Student: A proline sits in a loop at this site on our target, a lactoylglutathione lyase family protein from Actinomycetes.

The target sequence is: MCLVISTARGPSPGCLDGGPHPAVPAAREQRMVLQRLEVGLVSTDGGLAEFYAKVLELELLPPLAAGPGVVHRAQGAGNTIKVMVPGNAPEIAEPVWPFFAATGLRYLTVHTSDLDGVITRATALGGRVKHGPISLSPSVRMAVLLDPDGNVLEVVAQTP

The starting minibinder is: MSYLEKALEAFDEIPELPVTDLQGVFDEFRELVLENKDDEEKLKEYLEILEEARDFYKNINEDR

Modelled complex:
């Protein structure tokens, strides 16, 4: 949605003060440059979006055609995880470990109120626990999970 | 060494990794340790958490 900006009439060059200047329009609502950020994964299997939807309790949206491919989306809590399944099968990459030993987009951090539920659903649906779960403090627990494609999730829970 | 001294040393033994904002988490935890400096049972519990976290991050760092 775009607002039409009307230019306030400004003073012309050489304008003498003899009458009121045109009113400047009220200041527009300030918008942030970033409106939304989404995460895109490439997979051979649209079921990866179903994994995220069930594990994180997101809404699985209807698939979208994307040229010869398909984009699946799991959405909720102001987040979107997209799984793009190309028309031509991509190469399957082997993850580098530790995941921080190579540059790139290497992991997602998931903040949740229910670490144990996330772990239970992930392992039932083809993910696995790489490390943890563990307490980092009396109020913070975390685990490192892999999704079914081997993508890294850092899952963090803080109790009030 | 007392449990207090062991706990404070354990914070320095945890490797810095980019996977969680460890500074904020451990800053709050260090303050909790200091707030309970006279409670030996709490300090023992906190030390166990810190020792496990240290071993956890060492294990992640050594994975592969």
């Amino acid at each position: 949605m775009c607002l039409v900006i009307s230019t306030a009439r400004g003073p012309s060059p050489g304008c003498l003060d003899g009458g009121p200047h045109p009113a400047v329009p009220a200041a527009r609502e300030q918008r942030m440059v970033l409106q939304r950020l989404e995460v895109g994964l490439v997979s051979t299997d649209g079921g990866l979006a179903e994994f995220y939807a069930k594990v994180l309790e997101l809404e699985l949206l209807p698939p979208l055609a994307a040229g010869p491919g398909v984009v699946h989306r799991a959405q909720g809590a102001g987040n979107t995880i997209k799984v793009m399944v190309p028309g031509n099968a991509p190469e399957i990459a082997e993850p580098v470990w530790p995941f921080f030993a190579a540059t790139g987009l290497r992991y997602l951090t998931v903040h949740t109120s229910d670490l144990d539920g996330v772990i239970t659903r992930a392992t039932a649906l083809g993910g696995r626990v790489k490390h943890g779960p563990i307490s980092l403090s009396p109020s913070v627990r975390m685990a490192v999970l892999l999704d079914p494609d081997g993508n890294v999730l850092e899952v963090v829970a803080q109790t009030p | 060494m007392s449990y207090l001294e062991k706990a404070l040393e354990a914070f320095d033994e945890i490797p810095e990794l980019p996977v969680t904002d460890l500074q904020g988490v451990f800053d709050e935890f260090r303050e909790l340790v200091l707030e309970n400096k006279d409670d030996e049972e709490k300090l023992k519990e906190y030390l166990e958490i810190l020792e496990e976290a240290r071993d956890f991050y060492k294990n992640i760092n050594e994975d592969r």

How does the binder meet that proline?

Tutor: The target's Pro138 lies against binder residues Phe29, Leu32, Tyr46 and Ile49. Elsewhere, the binder's third helix covers the target around His131 and Ile134, and a binder loop runs past the target's Phe100 and Glu154. Every structure here, and every gain, loss or lack of change, is computed rather than measured.

Student: What does Phe56Ile do in the binder's third helix?

Tutor: Computed binding goes down sharply. Phenylalanine spreads over the target's His131, Gly132, Ile134 and Met142, whereas isoleucine reaches only Ile134. Binder Asp63 also loses its hold on His131. This patch probably needs a broad, flat ring.

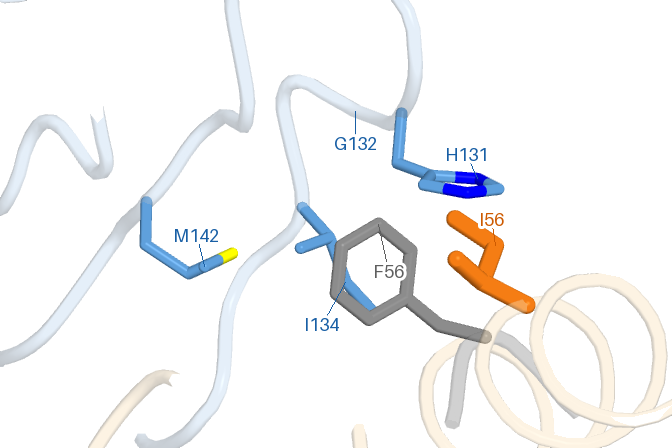
Phe56Ile, with the old side chain gray, the new one orange, and target residues His131, Gly132, Ile134 and Met142 blue. Dashes in these pictures mark polar contacts in a single prediction; some don't hold up in repeat predictions, and the text doesn't count them.

Student: And Val25Asp, in the second helix?

Tutor: It is predicted to weaken binding. Aspartate keeps valine's contact with target Val140 and adds a hydrogen bond to Gln158, but that may not repay the cost of putting a charge against a nonpolar side chain.

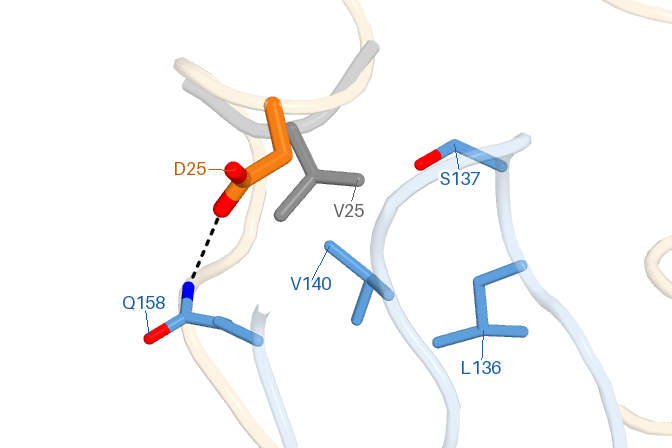
Val25Asp beside target Leu136, Ser137, Val140 and Gln158.

Student: What about reversing a third-helix charge with Glu48Lys?

Tutor: The swap is predicted to be neutral. Neither side chain steadily touches the target. Binder Ile49 gains contact with target Leu136, while binder Thr20 loses a backbone hydrogen bond to Glu154. Neutral swaps are not kept, so the starting design remains the incumbent.

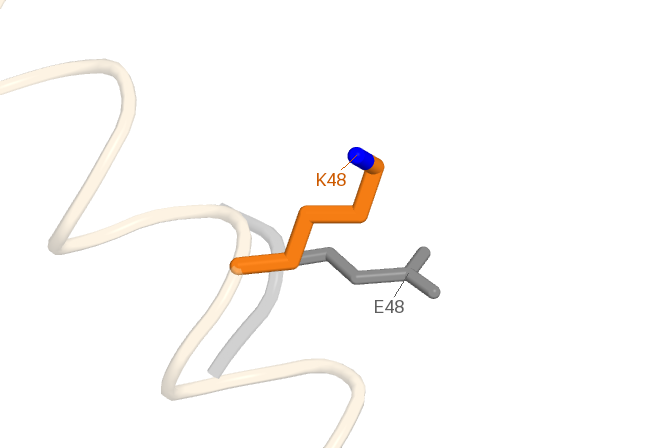
Glu48Lys, with no target residue near enough to draw.

Student: How does Phe29Val fare in the second helix?

Tutor: This mutant is far less likely to bind, by the model. The ring spans the target's Leu136, Ser137 and Pro138, but valine, apparently too short, meets only Ser137. The binder's loop also loses backbone hydrogen bonds to target Tyr107 and Glu154.

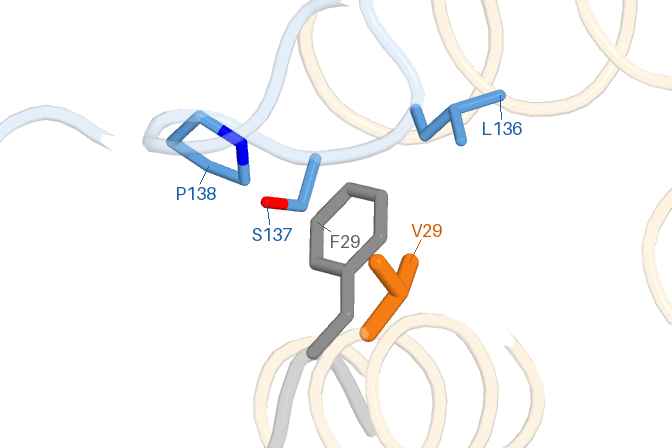
Phe29Val beside target Leu136, Ser137 and Pro138.

Student: And Ile49Lys, in the third helix?

Tutor: It is predicted to be highly damaging. Isoleucine rests against the target's Ser135, Ser137 and Pro138, which lysine merely grazes. A flexible, charged chain seems a poor substitute for that nonpolar packing.

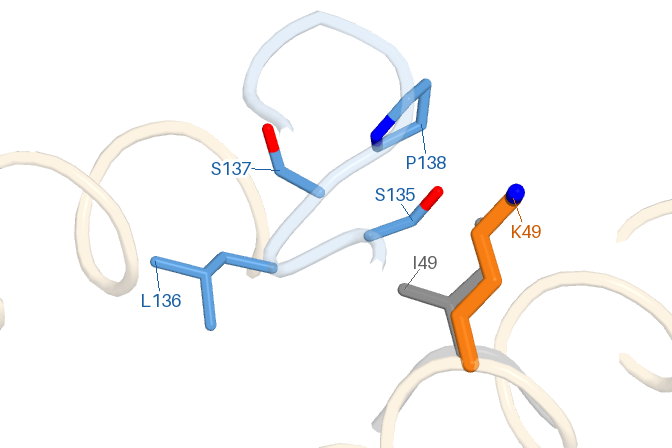
Ile49Lys beside target Ser135 through Pro138.

Student: What about Ala53Thr, one helical turn along?

Tutor: Computed binding goes down. Alanine lightly brushes target Ile134, Ser135 and Leu136. Threonine makes a hydrogen bond to the Ser135 backbone, but binder Asp63 loses its contacts with target His131. Perhaps the extra bulk shifts the helix.

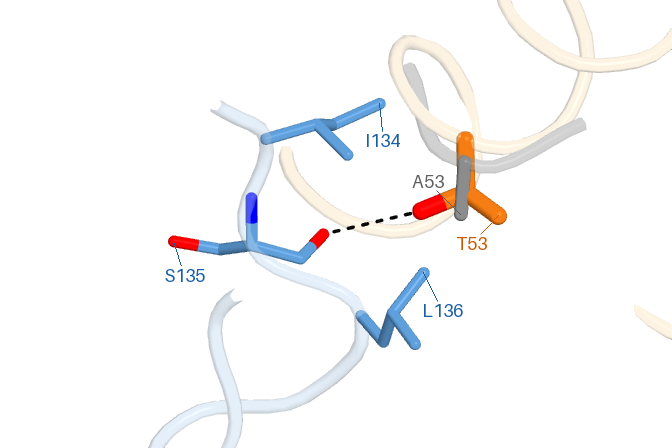
Ala53Thr beside target Ile134, Ser135 and Leu136.

Student: What does Asn61Tyr do near that helix's end?

Tutor: It is predicted to be tolerated. Tyrosine settles against target Phe100, which asparagine hardly reaches, yet the added aromatic contact brings no clear benefit.

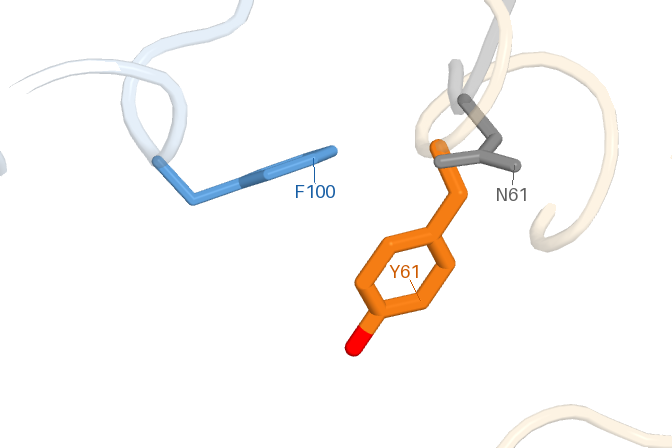
Asn61Tyr beside target Phe100.

Student: And Phe29Trp?

Tutor: That is predicted to weaken binding greatly. Tryptophan retains the contacts with target Ser137 and Pro138 but loses Leu136. The larger ring probably cannot sit as phenylalanine does.

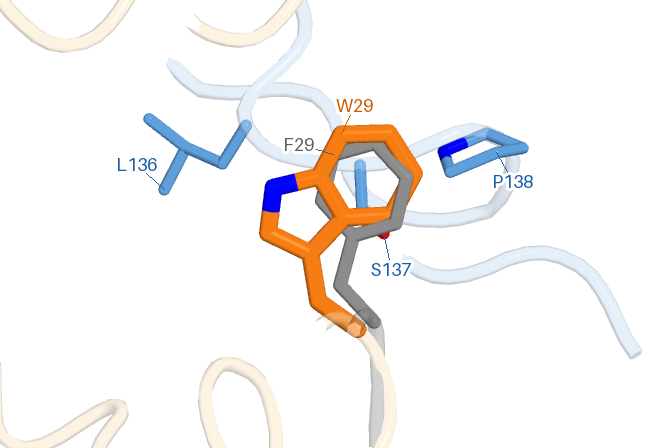
Phe29Trp beside target Leu136, Ser137 and Pro138.

Student: How about Ile49Met?

Tutor: Computed binding stays about level. Like isoleucine, methionine lies against target Ser135, Ser137 and Pro138. Set beside lysine, this suggests that nonpolar character matters more here than branching.

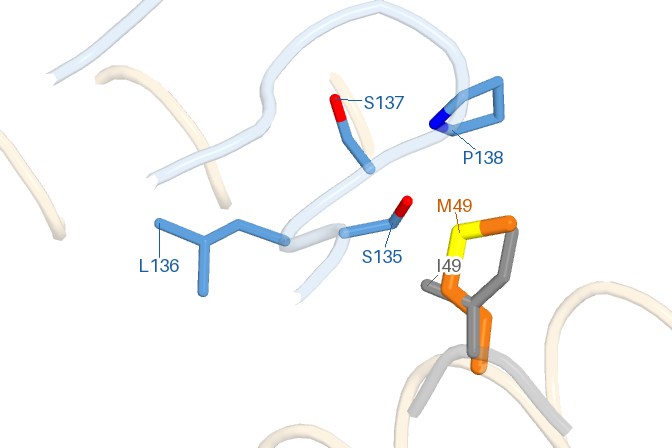
Ile49Met beside target Ser135 through Pro138.

Student: What happens with Phe29Tyr?

Tutor: It is predicted to be strongly deleterious. Tyrosine adds only a hydroxyl and still meets target Ser137 and Pro138, but it too loses Leu136. Valine and tryptophan share that loss, which makes it a plausible cause.

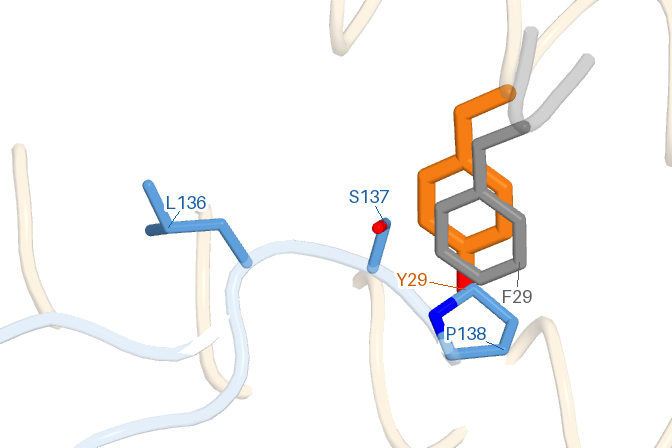
Phe29Tyr beside target Leu136, Ser137 and Pro138.

Student: And Leu17Met, in the binder's loop?

Tutor: The predicted effect is neutral. Both side chains lean on target Phe100, which appears to accept either nonpolar partner.

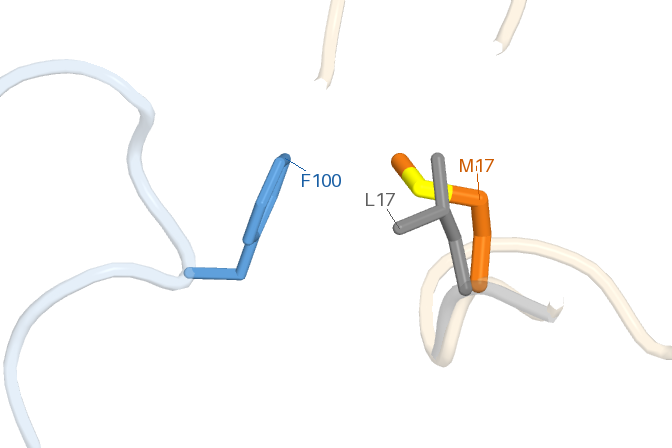
Leu17Met beside target Phe100.

Student: What does Phe56Tyr do?

Tutor: The mutant is less likely to bind, by the model. Tyrosine keeps target His131 and Ile134 but loses Gly132 and Met142, and hydrogen bonds from binder Pro18, Thr20 and Asp63 disappear. Retaining a ring may explain why it costs less than isoleucine, though the hydroxyl seems to disturb the fit.

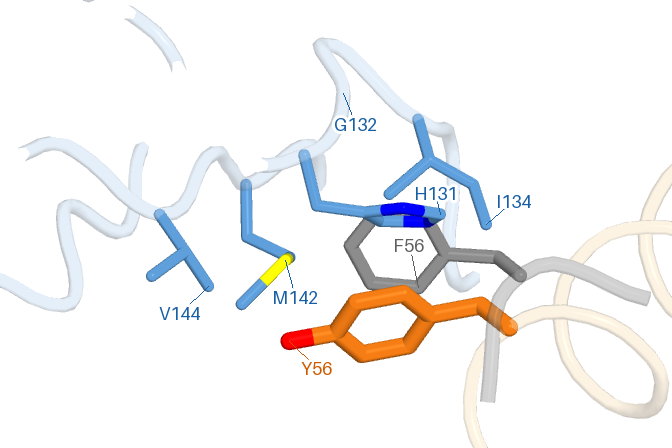
Phe56Tyr beside target His131, Gly132, Ile134, Met142 and Val144.

Student: What about Pro15Ala, in the first helix?

Tutor: Computed binding goes up substantially, and this mutant becomes the incumbent. Neither residue has a steady target contact, but the interface shifts. Binder Ala53 now rests on target Leu136, and binder Leu22 on Glu154. Meanwhile the loop's backbone hydrogen bonds to target Tyr107 and Glu154 vanish, and binder Asp21 approaches the likewise negative Glu154. These mixed changes do not readily explain the gain. Removing proline's backbone constraint may let the binder settle differently.

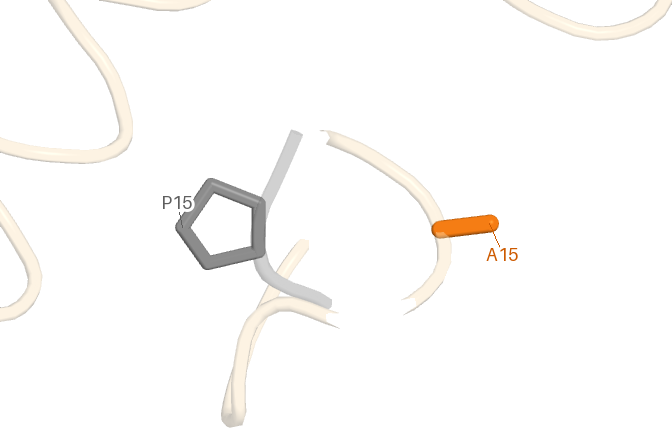
Pro15Ala, with the old binder laid onto the new pose and no target residue near enough to draw.

Student: With Ala15 carried forward, how does Ala53Leu fare?

Tutor: It is predicted to be severely damaging. Leucine still touches target Leu136, but binder Phe29 and Tyr57 lose their contacts with that residue, although binder Val25 gains one. As with threonine, the likely trouble is too much bulk in a tight space.

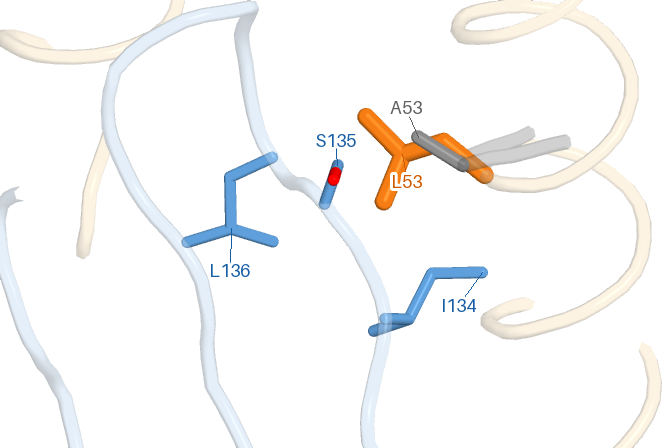
Ala53Leu beside target Ile134, Ser135 and Leu136.

Student: And Arg30Lys, in the second helix?

Tutor: Computed binding is essentially unchanged. The positive charge is preserved, and neither residue consistently reaches the target.

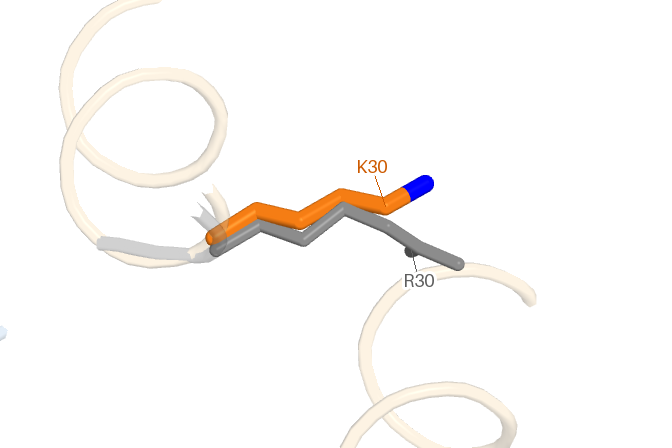
Arg30Lys, with no target residue near enough to draw.

Student: What about Gly24Lys, in the same helix?

Tutor: It is predicted to strengthen binding, and it joins Pro15Ala in the incumbent. The contacts offer no explanation, since neither residue steadily engages the target. Lysine favors a helix more than glycine does, so it may stabilize this segment.

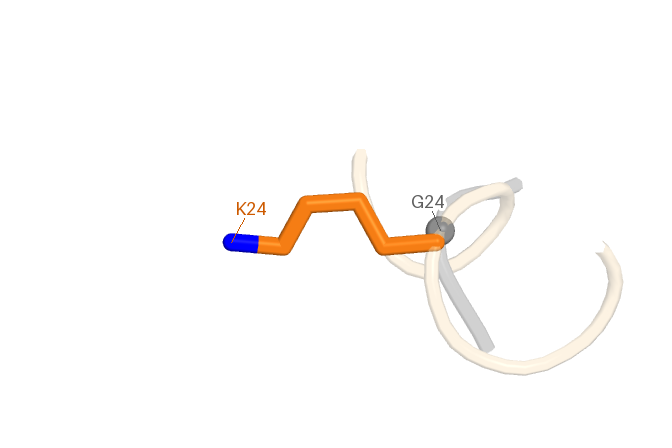
Gly24Lys, with no target residue near enough to draw.

Student: On that background, what does Ile49Val do?

Tutor: Computed binding goes down. Valine keeps target Ser135 and Ser137 but loses Pro138, and binder Thr20 stops resting against target Glu154. Position 49 seems to need reach as well as nonpolar character.

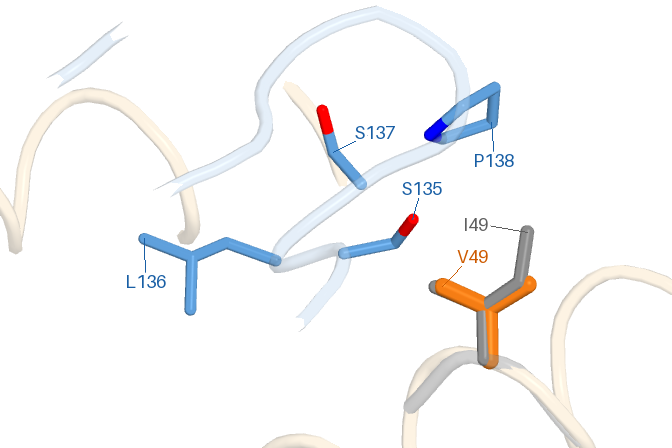
Ile49Val beside target Ser135 through Pro138.

Student: And Phe56Tyr on this incumbent?

Tutor: It is again predicted to be deleterious. Tyrosine holds target His131, Ile134 and this time Met142, but still loses Gly132. Binder Asp63 gains contact with target Pro98 while giving up its salt bridge to Lys130, its backbone hydrogen bond to Trp97 and its packing against His131. The hydroxyl appears to fit poorly in both backgrounds.

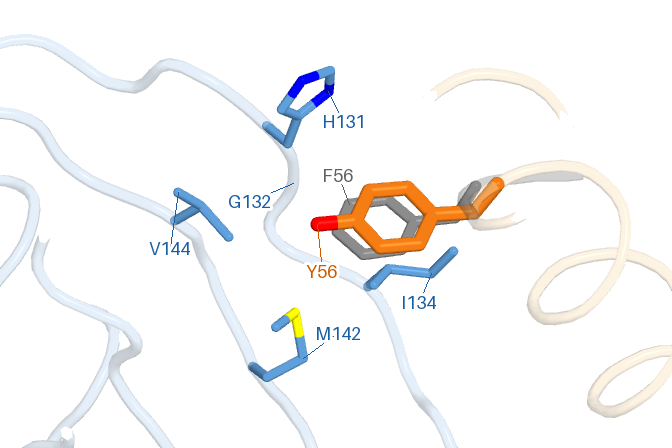
Phe56Tyr beside target His131, Gly132, Ile134, Met142 and Val144.

Student: Which design comes out best overall?

Tutor: Pro15Ala/Gly24Lys, which by the model is far more likely to bind than the start, and whose interface is predicted with confidence.

Its sequence is: MSYLEKALEAFDEIAELPVTDLQKVFDEFRELVLENKDDEEKLKEYLEILEEARDFYKNINEDR

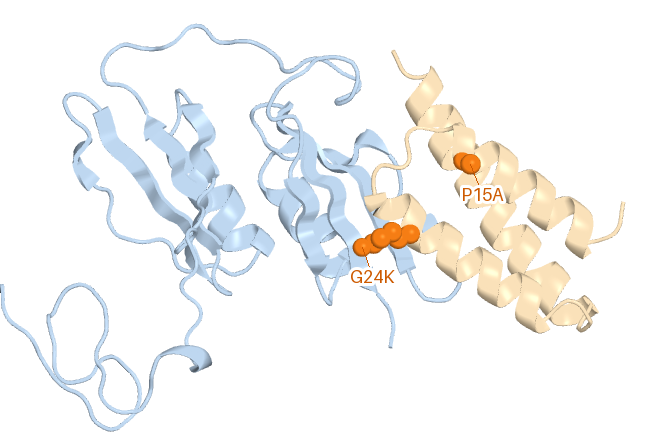
The whole final complex, with the target pale blue, the binder pale orange, and the Pro15Ala/Gly24Lys side chains as orange spheres.

Student: So what does this target want from a binder?

Tutor: The predictions favor closely fitted nonpolar side chains along the target stretch from His131 to Pro138. On the binder, that means phenylalanine at 29 for target Leu136 through Pro138, and phenylalanine at 56 for target His131, Gly132, Ile134 and Met142. Binder position 49 suits isoleucine or methionine, long enough to reach target Pro138, while 53 suits a small alanine beside target Leu136, and 25 suits valine against target Val140. Away from direct contact, the predictions favor alanine over proline at 15 and lysine over glycine at 24, possibly through their effects on the backbone.

They disfavor aspartate at 25, lysine or valine at 49, added bulk at 53, and replacing either of those phenylalanines, even with tyrosine. A new hydrogen bond at 25 or 53 is not enough to improve computed binding.